# Mutating a nanobody against initiation factor IF-3

The target is translation initiation factor IF-3 from the Patescibacteria group of bacteria. The site combines a strand with neighboring helices and loops.

Target sequence: MATDRLRINNEIRAHELRVIGAQGENLGILPLERALQAALQAGLDLIEISPSAVPPVAKIMDYGKFEYERSKKEKVARSKVKISETKEVQIKVGTGDHDMLLKAKKAAEWLAEGHRVRAELFLKGRYKGMSEEFLKERLERFLLRIPYAYKVAEPITRSPKGFAGVIERDMQAQAKREKSIDKTRIGNKTNP

Starting nanobody: QVQLVETGGGLVQAGGSLRLSCAASGSISGILIMGWFRQAPGKEREFVATIYRLVVITYYADSVKGRFTISRDNGKNMVYLQMHSLKPEDTAIYYCAASRSNGYYDPEDFDYWGQGTQVTVSS

In silico complex, binder last:
């Protein structure tokens, strides 16, 4: 929340607050006036840290230190988020089996790394006149070569250059596939 | 989001035939695989057959290979199960199912289910 600003001192409107002291001690539920007085006597601020609680919760603490620690904690949480990109792979109606296999292997590597894959069937010349059903089938046949479990993130639809769809990894399905390979040979009931 | 409705169940003598139909509606453009599962009284739901929605690739349980055929009509958003040479052990509630995933044919991997249609094969 980019505009989420906590109320402090005279900005606090609640009539009573659950107050946490500077040493982390529970000062109990205090009227606002007494909570403000306690913060003033400590030479600190009264910060409404949980405004939606009943009664709201406030902490006696230096506001600058509070904001520094809050900003630092928020940066650490943000840095732990893995960055998933959308990688692109393009094929043509006439793309040969060897080239398709290489591109499918690359797509599998990207899926394993947590990326989404946008697969595009690029249409040029006379192929633009082929039926939508045929062209979508051609793109899905490429996707079937990818040696990693996936699910549809965006269905195959018309794009400016032809047809495209987006897939993302299916970790649950991939884990089941890997367990099945360990116990039995894949063939009859599993993916092609 | 996706609604599946089965039809075509009923009572049939052993050795007979039945054709089940599954009508799909809703947000079906993202469905990758459709298929049939069945559940006999007191048993777990088991895989019967699956078909990819765009590519004509099919898979069958060993117990139905050669007797059952799965097919589709994308123009009508329909999936069919043609059953021949039916046996009393084929008696079950048959469920149509759909998945957005390419990998697996366990019931847990399917996101959408119909309410089922009863098939009863008498001796």
């Amino acid at each position: 929340m980019a505009t989420d600003r906590l109320r402090i001192n005279n900005e606090i409107r609640a009539h009573e607050l659950r107050v946490i002291g500077a040493q982390g001690e529970n000062l109990g539920i205090l009227p606002l006036e007494r909570a403000l007085q306690a913060a003033l006597q400590a030479g600190l601020d009264l910060i409404e840290i949980s405004p939606s609680a009943v009664p709201p919760v406030a902490k006696i603490m230096d506001y600058g230190k509070f904001e520094y620690e809050r900003s630092k904690k928020e940066k650490v949480a943000r840095s732990k988020v893995k960055i998933s990109e959308t990688k692109e792979v393009q094929i043509k109606v006439g793309t040969g089996d060897h080239d398709m296999l290489l591109k499918a292997k690359k797509a599998a590597e990207w899926l394993a790394e947590g990326h989404r894959v946008r697969a595009e069937l690029f249409l040029k010349g006379r192929y633009k006149g082929m039926s939508e059903e045929f062209l979508k089938e051609r793109l899905e046949r490429f996707l079937l070569r990818i040696p990693y479990a996936y699910k549809v993130a965006e269905p195959i639809t018309r794009s400016p250059k032809g047809f495209a769809g987006v897939i993302e990894r299916d970790m649950q399905a991939q884990a089941k596939r890997e367990k099945s390979i360990d116990k039995t040979r894949i063939g009859n009931k599993t993916n092609p | 989001q996706v609604q599946l409705v089965e039809t075509g169940g009923g009572l049939v003598q052993a050795g007979g035939s039945l054709r089940l139909s599954c009508a799909a509606s809703g947000s079906i453009s993202g469905i990758l695989i459709m298929g049939w599962f069945r559940q006999a009284p007191g048993k777990e739901r088991e895989f019967v057959a699956t078909i990819y929605r765009l590519v004509v690739i099919t898979y069958y349980a060993d117990s139905v290979k050669g007797r059952f055929t799965i097919s589709r009509d994308n123009g009508k958003n329909m999936v069919y199960l043609q059953m021949h040479s039916l046996k009393p052990e084929d008696t079950a509630i048959y469920y149509c199912a759909a998945s957005r995933s390419n990998g697996y044919y366990d019931p847990e991997d399917f996101d959408y289910w119909g309410q089922g249609t009863q098939v009863t094969v008498s001796s």

All structures and binding outcomes here come from computed predictions, not measurements. Numbering runs sequentially along each chain, without an antibody scheme, and every residue named above position 123 is the target's. Each mutant is compared with the parent, the best design so far.

## Leu32 to Ala, Arg100 to Gln, Ser101 to Phe

In the binder, Leu32 rests against Glu140 and Tyr150, Arg100 pairs backbones with Val152, and Ser101 touches Lys151 and hydrogen-bonds to Asp170. What does replacing all three do?

Result: Predicted affinity decreases. No reliable pose emerges, and no single mutation can be blamed.

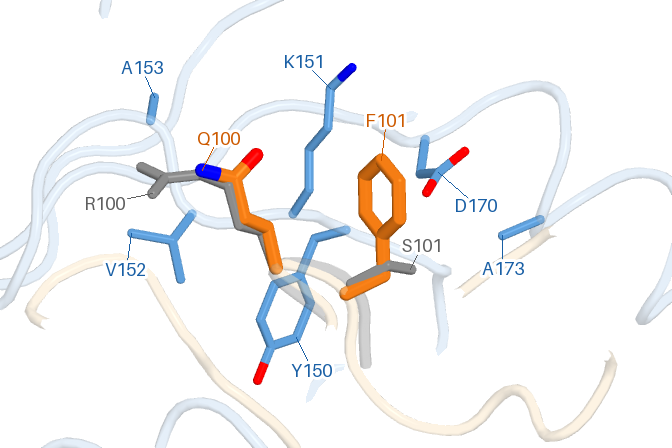
Ser101 to Phe and Arg100 to Gln, overlaid on the parent's pose near Tyr150, Lys151 and Val152, with old side chains gray, new ones orange and target residues blue. Here and below, any dashes link polar atoms that lie close in one sampled model; the discussion ignores those that don't recur across predictions.

## Leu54 to Glu

Leu54, in CDR2, lies against Lys136 and Glu140. How does an acid fare here?

Result: Predicted affinity decreases, with no dependable pose. Repulsion from Glu140 may outweigh attraction to Lys136.

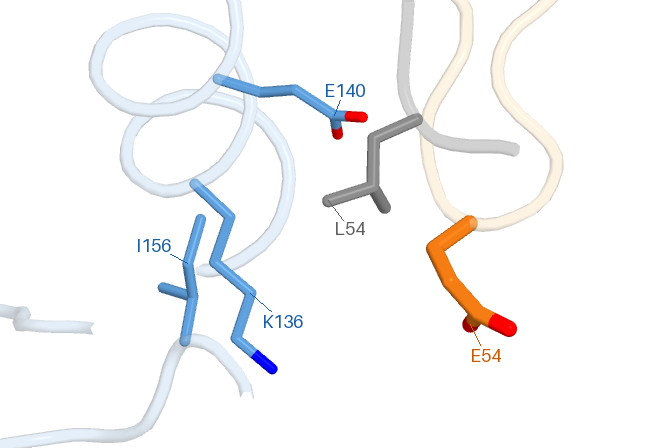
Leu54 to Glu, beside Lys136 and Glu140.

## Tyr59 to Ile

Tyr59 contacts Pro192, the target's last residue. What if a branched chain replaces the ring?

Result: Predicted affinity decreases and the placement becomes uncertain. Aromatic rings often stack on proline, which isoleucine cannot do.

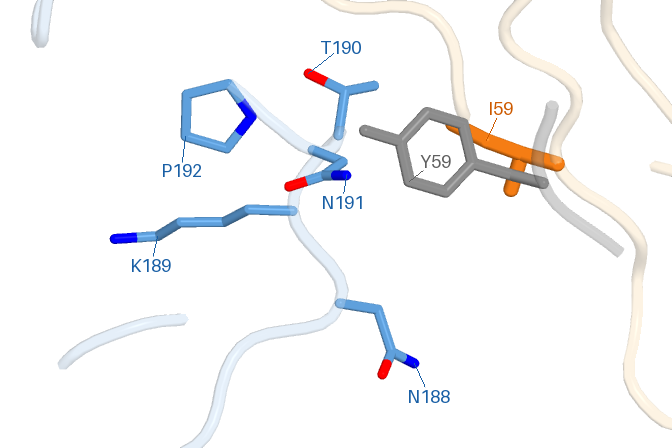
Tyr59 to Ile, near Thr190 and Pro192.

## Val55 to Tyr

Val55 sits against helix residues Glu140, Arg141 and Leu144. What does extra bulk do?

Result: The mutant has no convincing pose, and predicted affinity decreases. The ring may crowd the helix.

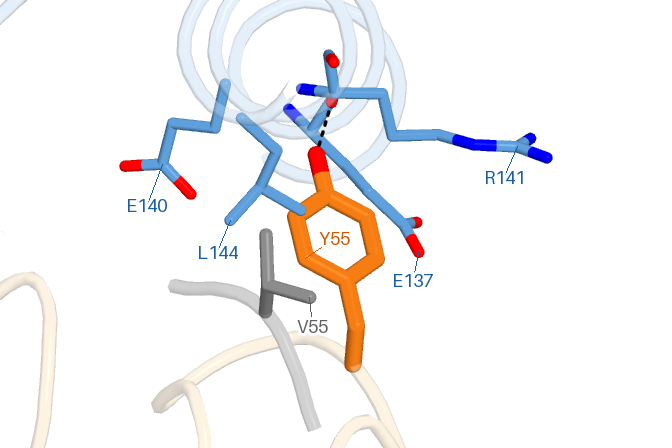
Val55 to Tyr, facing Glu140, Arg141 and Leu144.

## Ser101 to Asn

Ser101, in CDR3, meets Lys151 and Asp170. How does a longer polar group compare?

Result: Predicted affinity decreases, without a reliable pose. Space beside the strand may be tight.

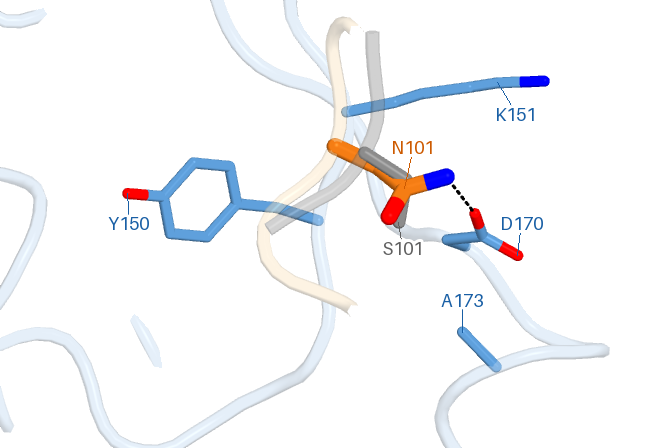
Ser101 to Asn, near Lys151 and Asp170.

## Ser29 to Thr

Ser29, in CDR1, touches Pro155. What does an added methyl do?

Result: Predicted affinity decreases and the pose is uncertain. The contacts do not explain why.

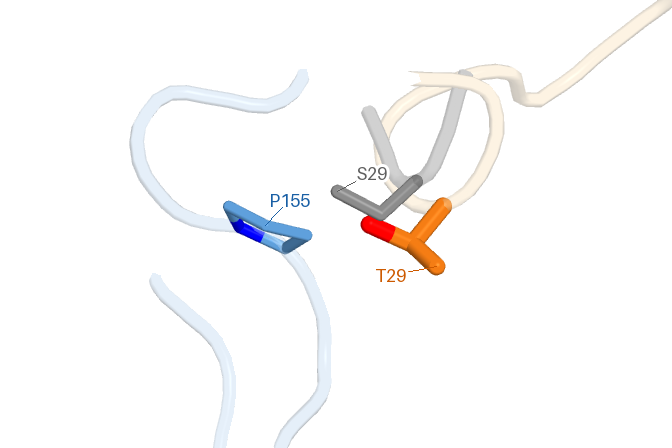
Ser29 to Thr, beside Pro155.

## Leu54 to Met, Ile57 to Val, Arg100 to Leu

Leu54 contacts Lys136 and Glu140, Ile57 grazes Leu144, and Arg100 bonds to Val152's backbone. How does this nonpolar trio fare?

Result: Predicted affinity decreases. No trustworthy pose appears, and the individual effects cannot be separated.

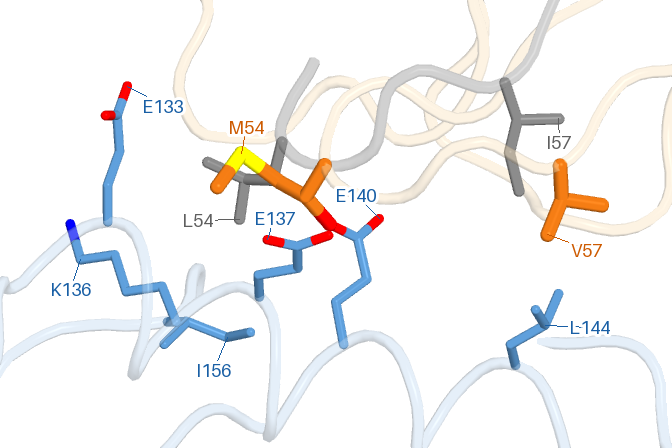
Leu54 to Met and Ile57 to Val, near Lys136, Glu140 and Leu144.

## Asn102 to Tyr

Asn102 lies against Tyr150 and bonds to its backbone through both main chain and side chain. What happens with a ring here?

Result: Predicted affinity decreases, leaving no clear pose. Tyrosine probably cannot reproduce the short amide's hydrogen bond.

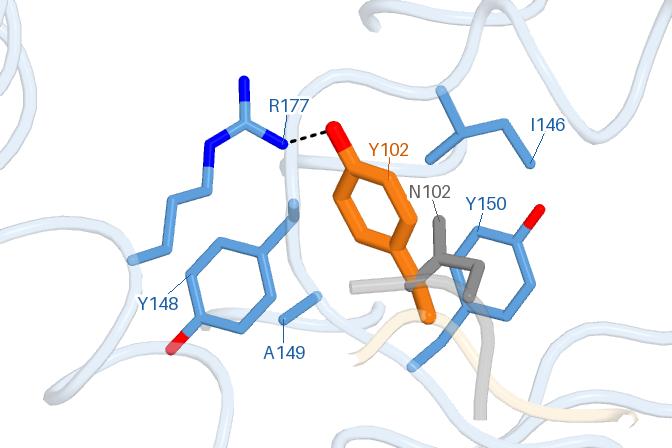
Asn102 to Tyr, near Tyr148 and Tyr150.

## Tyr52 to Phe

Tyr52, in CDR2, rests on Leu144. What does removing its hydroxyl do?

Result: Predicted affinity decreases, with no dependable pose. The position may need more reach or a polar group, though the hydroxyl has no evident partner.

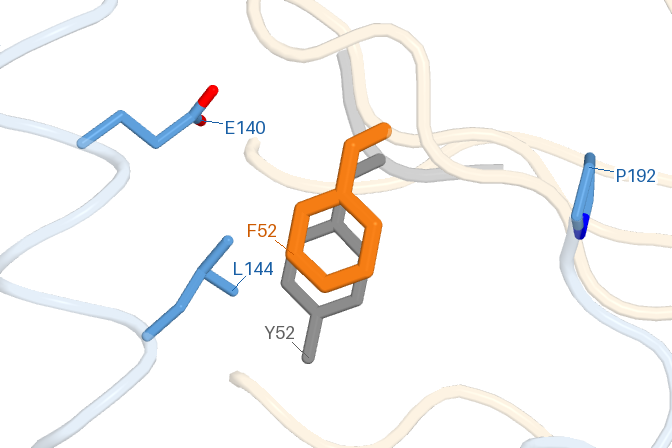
Tyr52 to Phe, near Glu140 and Leu144.

## Tyr59 to Val, Asp106 to Tyr, Asp109 to Tyr

Tyr59 touches Pro192, while Asp106 skims Lys176 and Asp109 forms a salt bridge with it. How does the binder respond?

Result: Predicted affinity decreases and the placement is unreliable. Losing acids near Lys176 could contribute, but replacing Tyr59 alone was already costly.

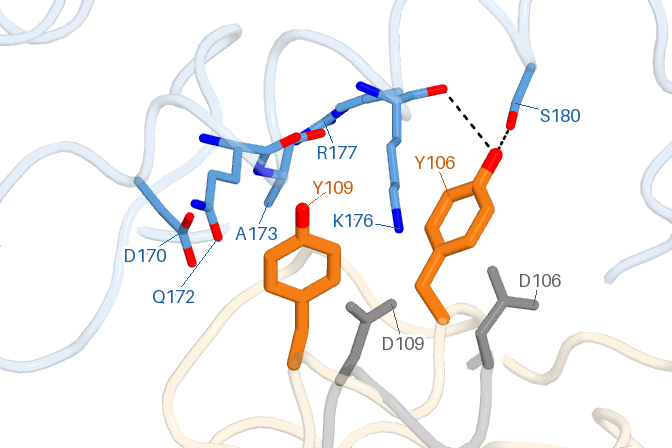
Asp106 to Tyr and Asp109 to Tyr, near Lys176 and Arg177.

## Gly30 to Phe

Gly30, in CDR1, hardly reaches Val152 and Pro155. What does a large side chain do here?

Result: Predicted affinity increases greatly, and this mutant becomes the parent. Phe30 packs against Pro155, probably covering nonpolar surface that glycine left exposed.

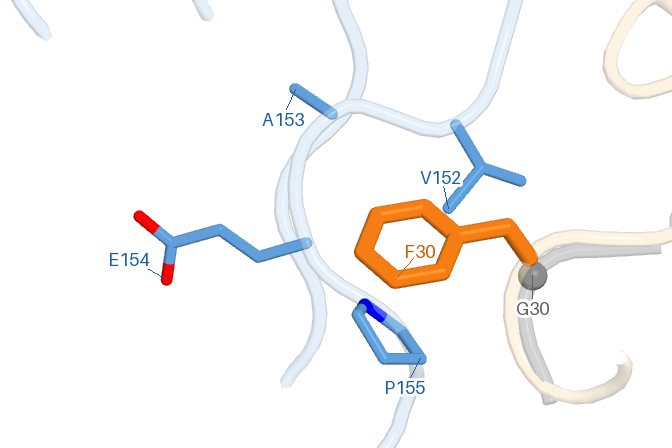
Gly30 to Phe, near Val152 and Pro155.

## Tyr52 to Trp

Tyr52 still leans on Leu144. How does a double ring compare?

Result: Predicted affinity increases sharply, and Trp52 is carried forward. It contacts both Glu140 and Leu144, suggesting that a broader ring covers the helix better. Asn102 gains a hydrogen bond to Tyr148's backbone. Meanwhile Val55 leaves Leu144, and Ser101 loses its bonds to Asp170 and Tyr150's backbone.

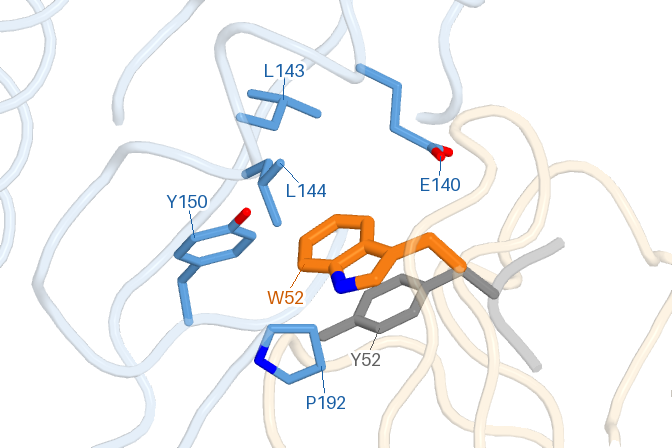
Tyr52 to Trp, against Glu140 and Leu144.

## Ile57 to Val, Tyr105 to Asp, Glu108 to Asp

Ile57 brushes Leu144, Tyr105 brushes Ser180, and Glu108 pairs with Lys176. What comes of shortening all three?

Result: Predicted affinity increases, and all three mutations are kept. Val57 still brushes Leu144, Asp105 has no lasting contact, and Asp108 retains the salt bridge. Arg177 loses a bond to Asn102's backbone but gains a salt bridge with Asp109 and a hydrogen bond with Ser101, which also rebonds to Tyr150's backbone. A more acidic CDR3 may suit this basic helix, though no mutation is isolated.

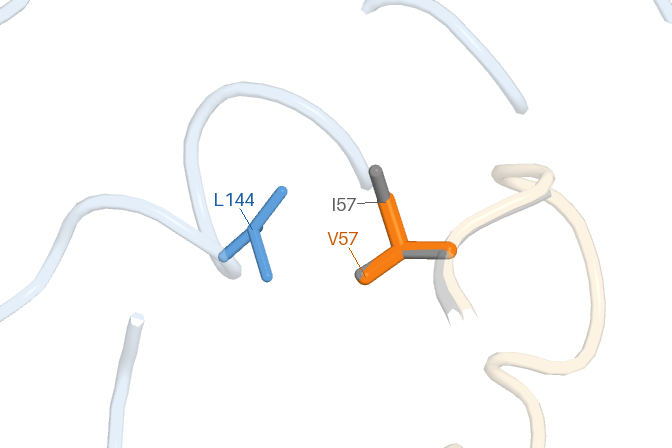
Ile57 to Val, beside Leu144.

## Ser29 to Asp, Phe30 to Tyr, Val55 to Ser

Ser29 and Phe30 contact Pro155. Val55 touches Glu137, Glu140 and Arg141, and its backbone bonds to Glu140. What does more polarity do?

Result: Predicted affinity is about unchanged, so the parent stays. Asp29 and Tyr30 still meet Pro155. Ser55 adds hydrogen bonds to Glu140 and Arg141, perhaps offsetting lost packing, as both it and Leu54 leave Glu137.

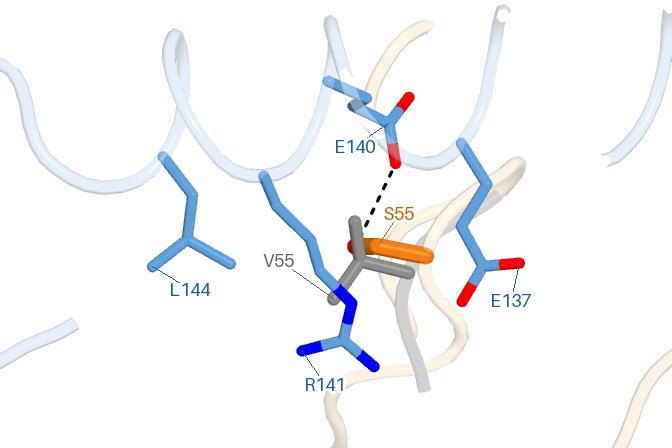
Val55 to Ser, near Glu137, Glu140 and Arg141.

## Leu32 to Val, Tyr59 to Leu, Tyr104 to Arg

Leu32 now rests on Tyr150 and Val152, while Tyr59 grazes Leu144 and Tyr104 grazes Thr190. How does this combination fare?

Result: Predicted affinity decreases steeply, and the pose shifts. Val32 only skims Val152, while Leu59 and Arg104 make no stable contact. Asn102 gains contacts with Ala149 and Arg177, but Leu54 leaves Glu137 and Ser101 loses its bonds to Tyr150 and Arg177. Poorer packing at position 32 is a plausible but unisolated cause.

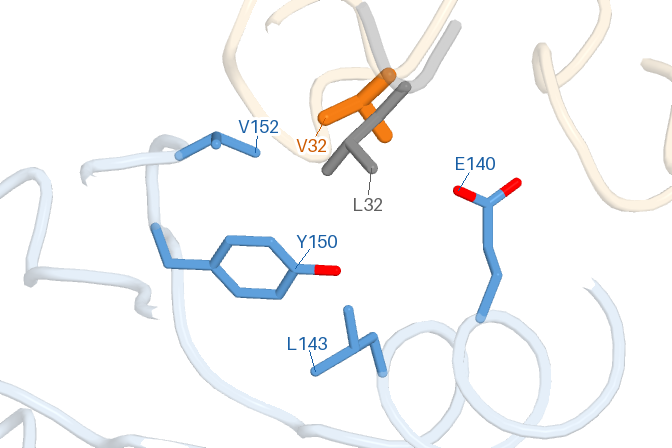
Leu32 to Val, near Tyr150 and Val152.

## Leu54 to Tyr

Leu54 spans Lys136, Glu137 and Glu140, its backbone bonding to Glu140. What does a ring do here?

Result: Predicted affinity holds roughly steady, and the parent remains. Tyr54 keeps those contacts and reaches Glu133, Phe30 meets Glu154, and Trp52 meets Leu143. These gains may be canceled as Ser29 leaves Pro155, Val55 leaves Arg141, and Ser101 loses its bond to Arg177.

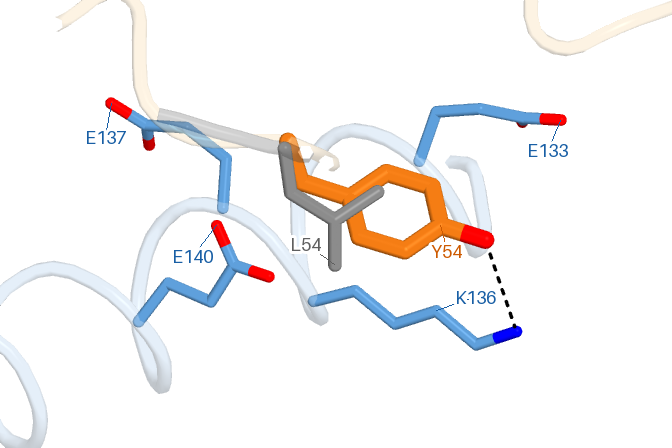
Leu54 to Tyr, along Glu133, Lys136, Glu137 and Glu140.

## Arg100 to Pro

Arg100 pairs backbones with Val152 and lies near the similarly charged Lys151. What does proline do?

Result: Predicted affinity hardly changes, and Arg100 stays. Pro100 removes the like-charge pairing and keeps the backbone bond, suggesting that the main chain matters most here.

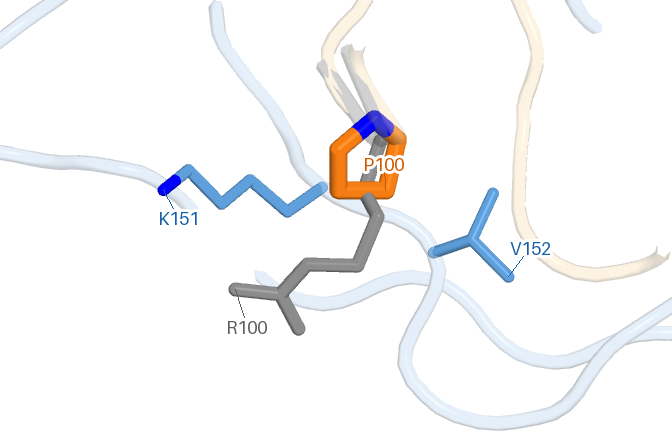
Arg100 to Pro, beside Lys151 and Val152.

## Arg53 to Ser

Arg53 makes only glancing contact with Glu140. How does a short hydroxyl compare?

Result: Predicted affinity stays about level, so the parent is retained. Ser53 hydrogen-bonds to Glu140, possibly balanced by Ser101 losing its bond to Arg177.

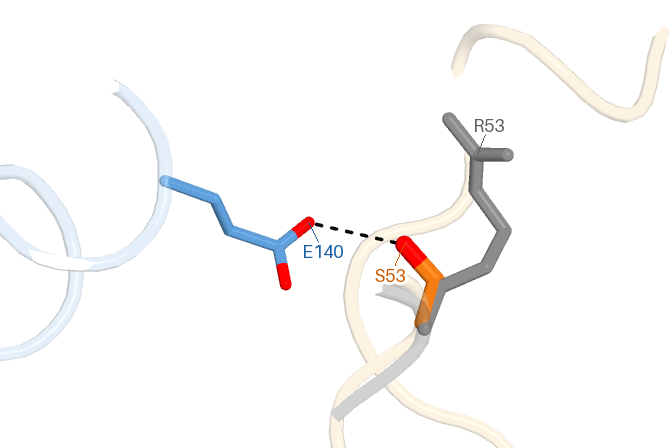
Arg53 to Ser, beside Glu140.

## What this target wants from a binder

The best design carries Gly30 to Phe, Tyr52 to Trp, Ile57 to Val, Tyr105 to Asp and Glu108 to Asp. Its interface is confidently modeled, and its predicted affinity is far above the start's.

Final nanobody: QVQLVETGGGLVQAGGSLRLSCAASGSISFILIMGWFRQAPGKEREFVATIWRLVVVTYYADSVKGRFTISRDNGKNMVYLQMHSLKPEDTAIYYCAASRSNGYDDPDDFDYWGQGTQVTVSS

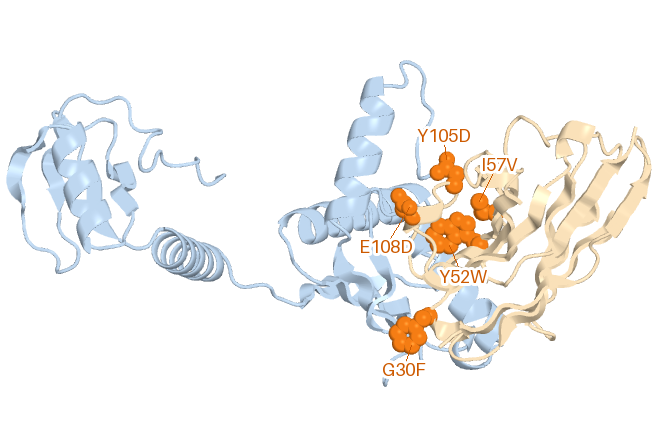
The final complex, with the target pale blue, the binder pale orange and mutated side chains as orange spheres.

The predictions most clearly favor two aromatic residues in the binder: Phe30 against Pro155, and Trp52 across Glu140 and Leu144. Leu32 covers Tyr150 and Val152, while uncharged residues at 54 and 55 line the helix around Glu140.

In CDR3, they favor backbone pairing with the target's strand at positions 100 and 102, with compact, polar Ser101 and Asn102. The binder's acids meet basic target residues: Asp106 and Asp108 pair with Lys176, Asp109 with Arg177, and Asp111 with Lys151.

The predictions argue against an acid at 54, bulk at 55, 101 or 102, Phe at 52, Thr at 29 and aliphatic replacements for Tyr59, though most were tried only on the starting design. Shrinking Leu32 and removing CDR3 acids also look unfavorable, but only in combinations. Extra contacts alone do not ensure higher predicted affinity, since others can be lost in exchange.